Interviewer: The target is a phage tail assembly protein from Brevundimonas: MSDDAQTAEKKRLTVNVPLDTAIMRGKQEIKSLTLRKPKGGALSGVKTVDLLNLDLVAASKVVPRISSPRITAQEFLDMEAEDCVAVAGEVAAFLLQKRQKVEHGLEA

The starting antibody Fv, numbered sequentially along each chain, is: VH: QVQLQESGAGLVKPSETLSLTCGVAGGSIRGYAWSWIRQPPGKGLEWIGEIIQGEVTYYNPSLKSRVTISVDTSKSQFSLKLSSVTAADTAVYYCARLPWAGMEPGEDDYWGQGTLVTVSS VL: DIQMTQSPSILSASVGDRVTITCRASQSVDDGLAWYQQKPGKAPTLVIYDASNLQSGVPSRFSGTESGTEFTLTISSLQPDDFATYYCQQDFSHPYTFGQGTKLEIK

Designer: All structures and shifts in binding discussed here are computational predictions, not experimental observations.

Interviewer: The first trial is heavy Y32L, in CDR-H1, where the tyrosine only grazes target K39. What does leucine do?

Designer: The variant ranks about level with the start, which remains the parent sequence. Leucine finds no lasting contact. Elsewhere, heavy E107 loses its salt bridge to target K39, while heavy A101 settles against target R70. The aromatic ring seems to contribute little.

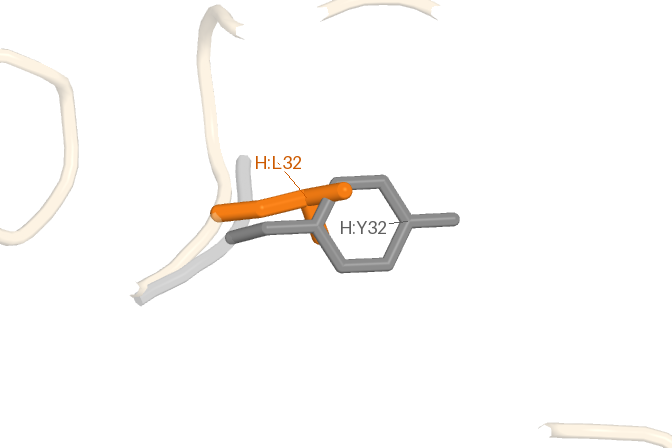
Heavy Y32L, with the old binder laid onto the new pose, the old side chain gray and the new one orange; target residues, blue in close-ups, are too distant to appear. In every panel, a dashed line is a polar contact in that particular model; some don't hold up in repeat predictions, and the text doesn't count them.

Interviewer: In the same loop, heavy R30 brushes target L13. What happens with R30G?

Designer: Predicted affinity is essentially unchanged. Glycine has no stable contact, and heavy W100 gains one with target T34. The arginine probably offers little to lose in this pose, though it stays in the parent sequence.

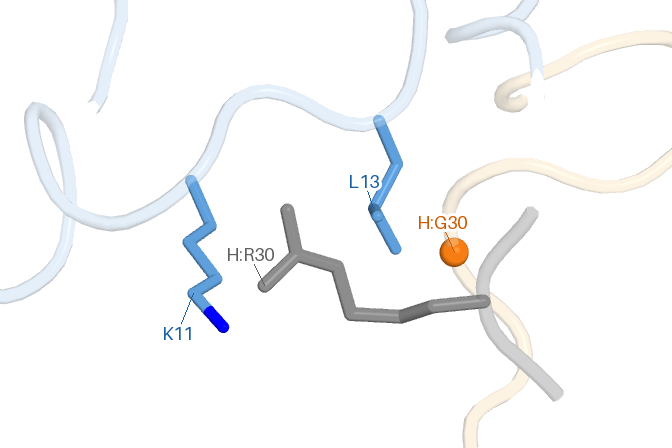
Heavy R30G beside target K11 and L13.

Interviewer: Heavy I52, in CDR-H2, rests against target T34 on a strand. How does I52T fare?

Designer: It performs comparably in silico and is not kept. The smaller, more polar threonine hardly reaches T34, but heavy W100, A101 and E104 pick up contacts with target T34, R70 and G41, respectively. Those may compensate for the looser fit.

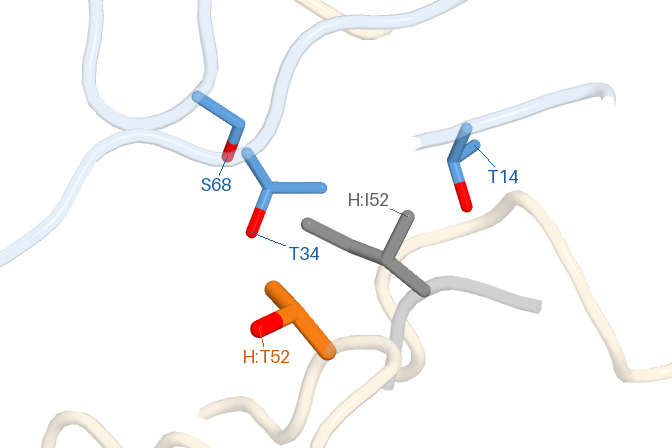
Heavy I52T with target T14, T34 and S68.

Interviewer: Light D50, in CDR-L2, forms a salt bridge with target R70. What about D50G?

Designer: That is a poorer predicted binder, so the aspartate stays. No reliable pose emerges from which to read new contacts. Glycine has no carboxylate to pair with the positively charged arginine, which is a plausible cause.

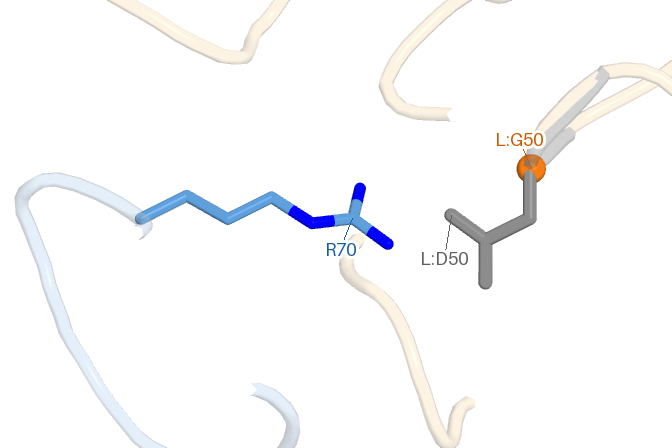
Light D50G, laid onto the parent's pose, near target R70.

Interviewer: Light D91, in CDR-L3, also makes a salt bridge to target R70. How does D91L compare?

Designer: The ranking scarcely moves, and the parent sequence stands. Leucine only skims R70, but light D30 forms a new salt bridge with it. A nearby acid may therefore cover for the missing charge.

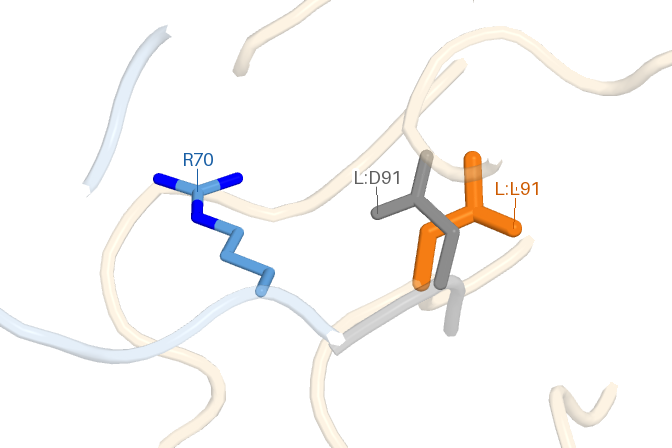
Light D91L next to target R70.

Interviewer: Heavy Y58, in CDR-H2, hydrogen-bonds to the backbone of target S68 and lies against P69. What comes of Y58N?

Designer: The modelled interface improves, and Y58N enters the parent sequence. Asparagine makes no persistent target contact, while heavy A101 gains one with target R70. Removing the bulky ring might let the loops settle differently, but the contacts do not clearly explain the gain.

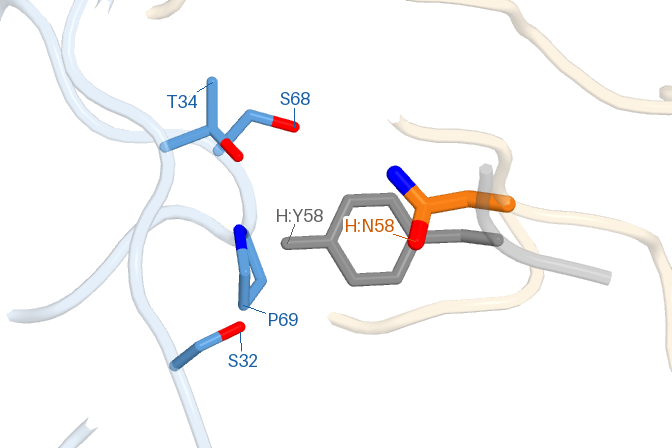
Heavy Y58N with target S32, T34, S68 and P69.

Interviewer: Light H94, in CDR-L3, sits against target P69, and its backbone hydrogen-bonds to target Q28. What does H94S do?

Designer: It ranks far lower, so histidine is retained. The variant cannot be placed on the target with confidence. Serine has the same backbone groups, which suggests that the ring matters, perhaps by covering the proline and steadying the loop.

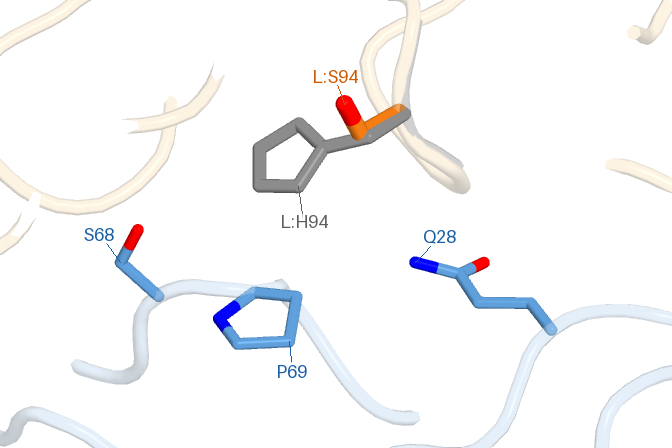
Light H94S with target Q28, S68 and P69.

Interviewer: Light D31, in CDR-L1, is another salt-bridge partner of target R70. And D31S?

Designer: It is expected to leave affinity much the same, and is not carried forward. A backbone hydrogen bond from the serine to R70 replaces the salt bridge. With light D50 and D91 still present, this particular charge appears dispensable.

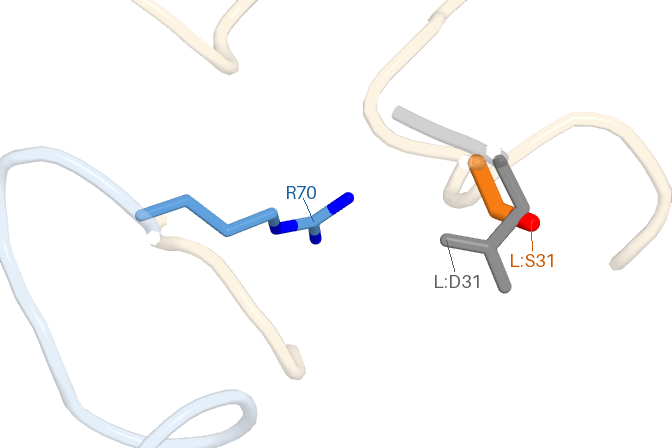
Light D31S beside target R70.

Interviewer: Nearby, light L33 has only marginal contact with target R70. How does L33D turn out?

Designer: It ranks alongside the parent sequence, which keeps its leucine. The aspartate does not engage the target consistently. Heavy W100 gains a hydrogen bond to target S68, and heavy A101 shifts from target R70 to S67. An extra acid seems to add little unless it reaches a partner.

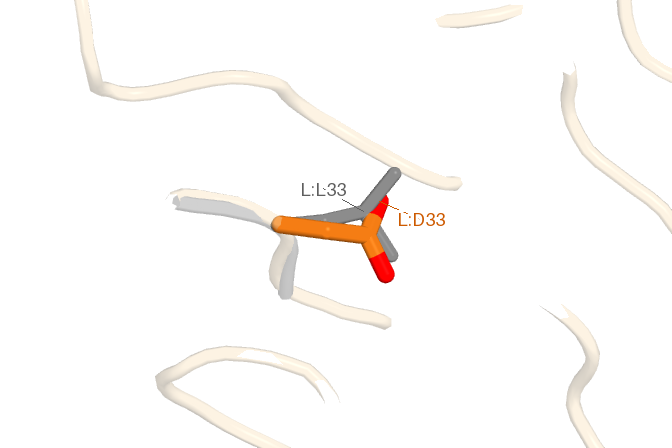
Light L33D, with no target residue near enough to be drawn.

Interviewer: Heavy W100, in CDR-H3, lies against target R36 and S68. What is predicted for W100L?

Designer: It underperforms badly in silico and is set aside, with no dependable pose. Leucine is hydrophobic too, but probably cannot span the surface that the broad, flat indole covers.

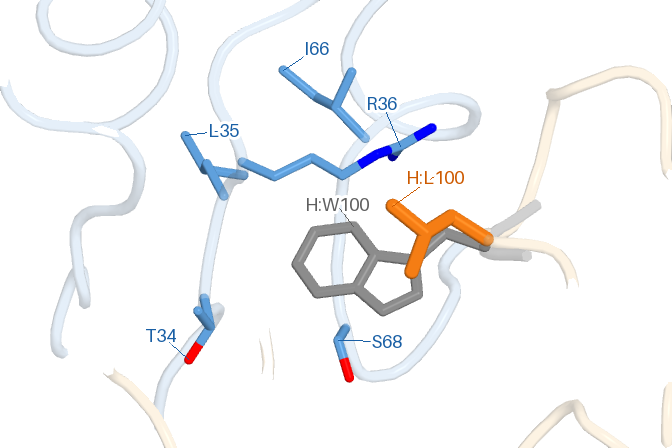
Heavy W100L among target T34, L35, R36, I66 and S68.

Interviewer: Heavy G31, in CDR-H1, is just within reach of target L13 and T14. What follows from G31H?

Designer: The change is expected to reduce affinity, so glycine stays. The binding geometry is uncertain. Histidine may crowd the target, or the loop may need a backbone shape that glycine adopts more easily.

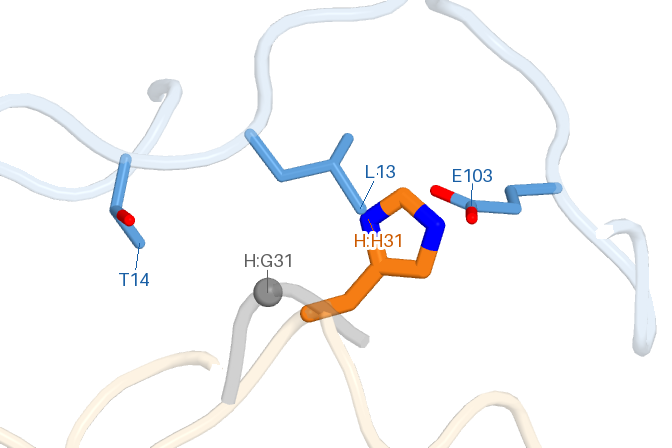
Heavy G31H, laid onto the parent's pose, with target L13, T14 and E103.

Interviewer: Light F92, in CDR-L3, nestles against target R25, R70 and T72, and its backbone hydrogen-bonds to R25. What about F92Y?

Designer: It is a much poorer predicted binder and is dropped. There is no trustworthy pose to inspect. Tyrosine adds only a hydroxyl, so my inference is that this spot lacks either the room or a hydrogen-bonding partner for it.

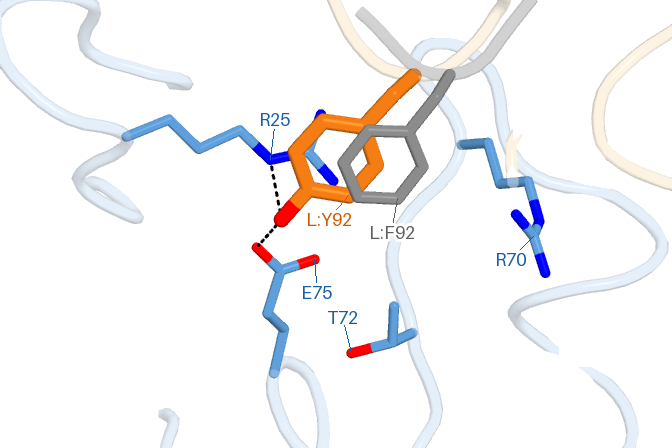
Light F92Y with target R25, R70, T72 and E75.

Interviewer: Back at heavy G31, with its faint contact to target L13 and T14, how does G31F do?

Designer: It ranks lower, leaving the parent sequence as it is. Phenylalanine could in principle suit a leucine neighbor, yet no convincing pose appears. Since polar and nonpolar rings both fall short, size or backbone shape is a likelier cause than polarity.

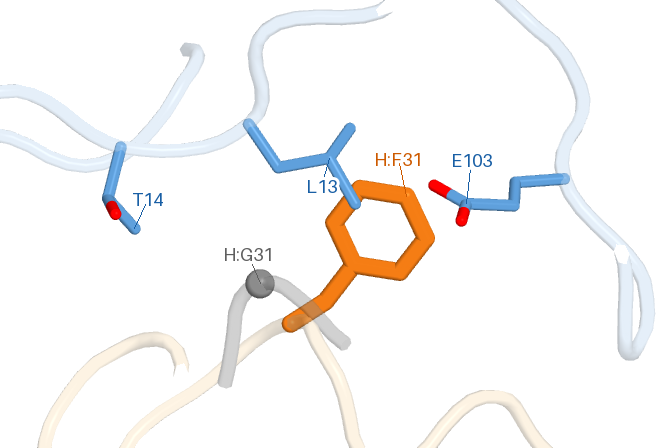
Heavy G31F, laid onto the parent's pose, with target L13, T14 and E103.

Interviewer: Heavy A101, in CDR-H3, leans on target R70. What is the effect of A101G?

Designer: The modelled interface improves greatly, and A101G joins Y58N in the parent sequence. The glycine backbone hydrogen-bonds to R70, possibly because losing the methyl lets the loop turn or approach more closely. Heavy R30 now lies along target K10 and L13, and heavy E55 replaces heavy Q53 in hydrogen-bonding to target T14. Heavy V56 loses contact with target N16, and heavy E107 loses its salt bridge to target K39, so the benefit may reflect a wider adjustment.

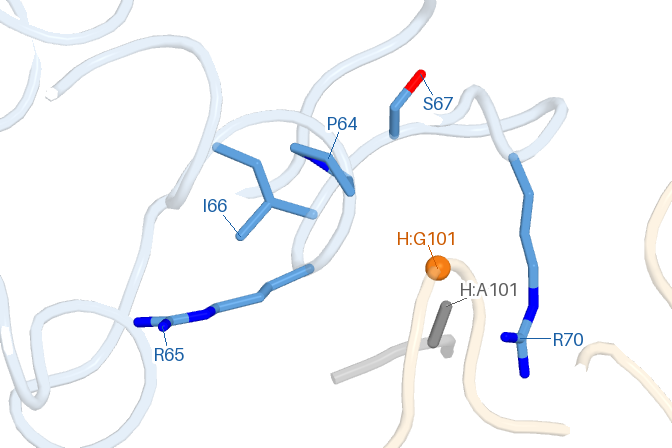
Heavy A101G with target P64, R65, I66, S67 and R70.

Interviewer: Its neighbor, heavy G102, hydrogen-bonds through its backbone to target R36. What does G102R bring?

Designer: It outperforms the parent sequence in silico and is adopted. Arginine preserves the bond to R36, rests against target R65 and forms a backbone-to-backbone hydrogen bond with that helical residue. These additions apparently outweigh having its positive charge close to target R70, along with the loss of a salt bridge between heavy E107 and target R36.

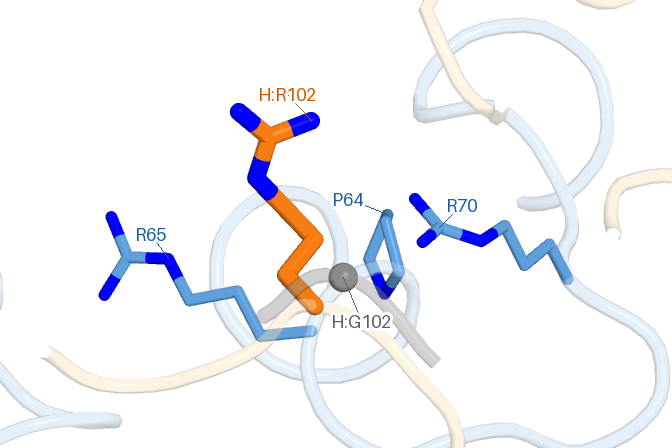
Heavy G102R beside target P64, R65 and R70.

Interviewer: Heavy W100 now contacts target T14, R36, S67 and S68, with a hydrogen bond from its backbone to R36. How does W100Q fare?

Designer: The modelled interface deteriorates sharply, so tryptophan stays. Glutamine keeps only the backbone bond and the packing with R36. Heavy E55 also loses its hold on target T14 and V15, although heavy Q53 and V56 gain contacts with target T14 and N16, respectively. A slender amide seems unable to bridge the target's strands and loop as the indole does.

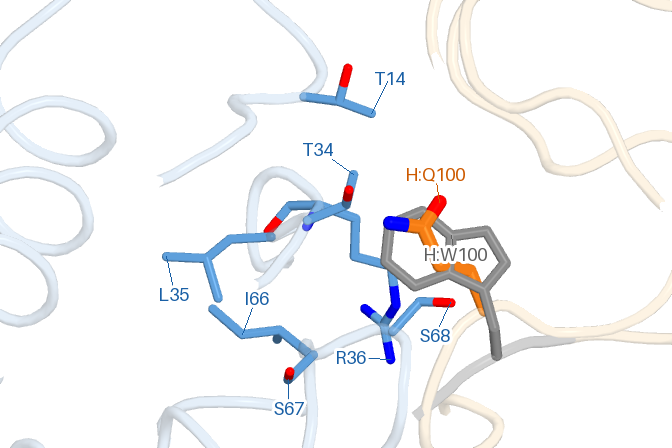
Heavy W100Q with target residues including T14, R36, S67 and S68.

Interviewer: And heavy W100T, replacing that same tryptophan against target T14, R36, S67 and S68?

Designer: It ranks far below the parent sequence and is discarded. Its pose is unresolved. Threonine is short and branched, and taken with leucine and glutamine, it suggests a need for a large aromatic surface here.

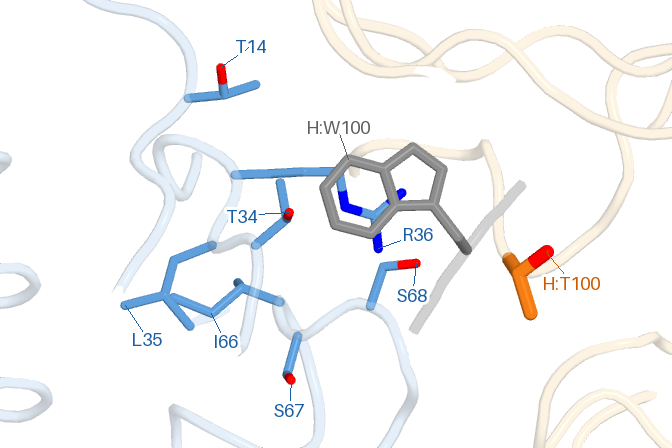
Heavy W100T with target residues including T14, T34, R36 and S68.

Interviewer: Heavy G31 still only brushes target L13 and T14. What happens with G31A?

Designer: It is expected to reduce affinity substantially, so glycine remains. Alanine does make contact with L13, but heavy E55 loses its packing against target T14 and V15 and its hydrogen bond to the backbone of target N16. Even a methyl may disturb how the heavy chain meets this strand, consistent with the histidine and phenylalanine results.

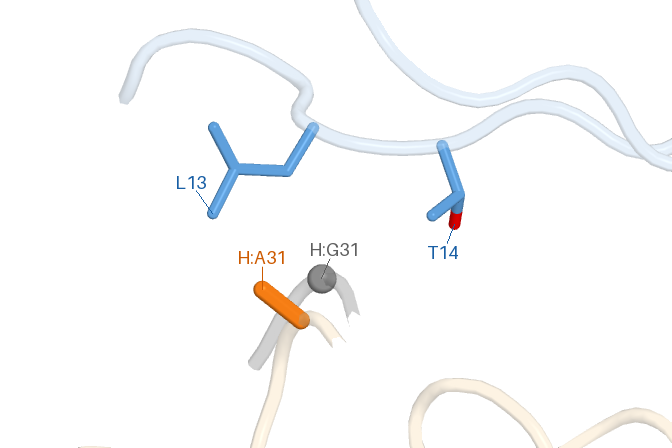
Heavy G31A next to target L13 and T14.

Interviewer: Which design ranks highest overall?

Designer: The one carrying heavy Y58N, A101G and G102R, with the light chain unchanged. It is a far better predicted binder than the start, and its interface is modelled with confidence. Its sequence is: VH: QVQLQESGAGLVKPSETLSLTCGVAGGSIRGYAWSWIRQPPGKGLEWIGEIIQGEVTNYNPSLKSRVTISVDTSKSQFSLKLSSVTAADTAVYYCARLPWGRMEPGEDDYWGQGTLVTVSS VL: DIQMTQSPSILSASVGDRVTITCRASQSVDDGLAWYQQKPGKAPTLVIYDASNLQSGVPSRFSGTESGTEFTLTISSLQPDDFATYYCQQDFSHPYTFGQGTKLEIK

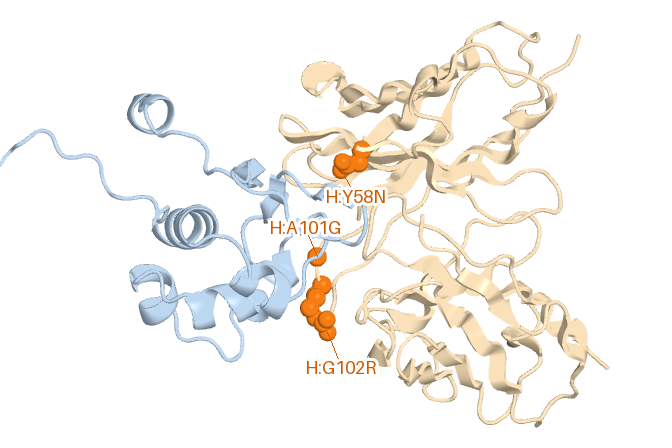
The whole final complex, with the target pale blue, the binder pale orange and the side chains that differ from the start as orange spheres.

Interviewer: What does this target want from a binder?

Designer: The predictions favor a CDR-H3 with tryptophan at heavy 100, spread across target T14, R36, S67 and S68, followed by glycine at 101, whose backbone reaches target R70, and arginine at 102 against target R65. They also prefer glycine at heavy 31, and asparagine over tyrosine at heavy 58. Heavy E55 along target T14 to N16, and heavy E104 paired with target R36, support the modelled interface, though neither is varied.

On the light chain, they favor acids around target R70, especially light D50, whereas light D31 and D91 each tolerate the substitution tried. They also favor phenylalanine at light 92, against target R25, R70 and T72, and histidine at light 94, against target P69.

The changes they argue against are shrinking heavy W100, adding a side chain at heavy 31, stripping the acid from light 50, adding a hydroxyl to light F92 and removing the ring of light H94.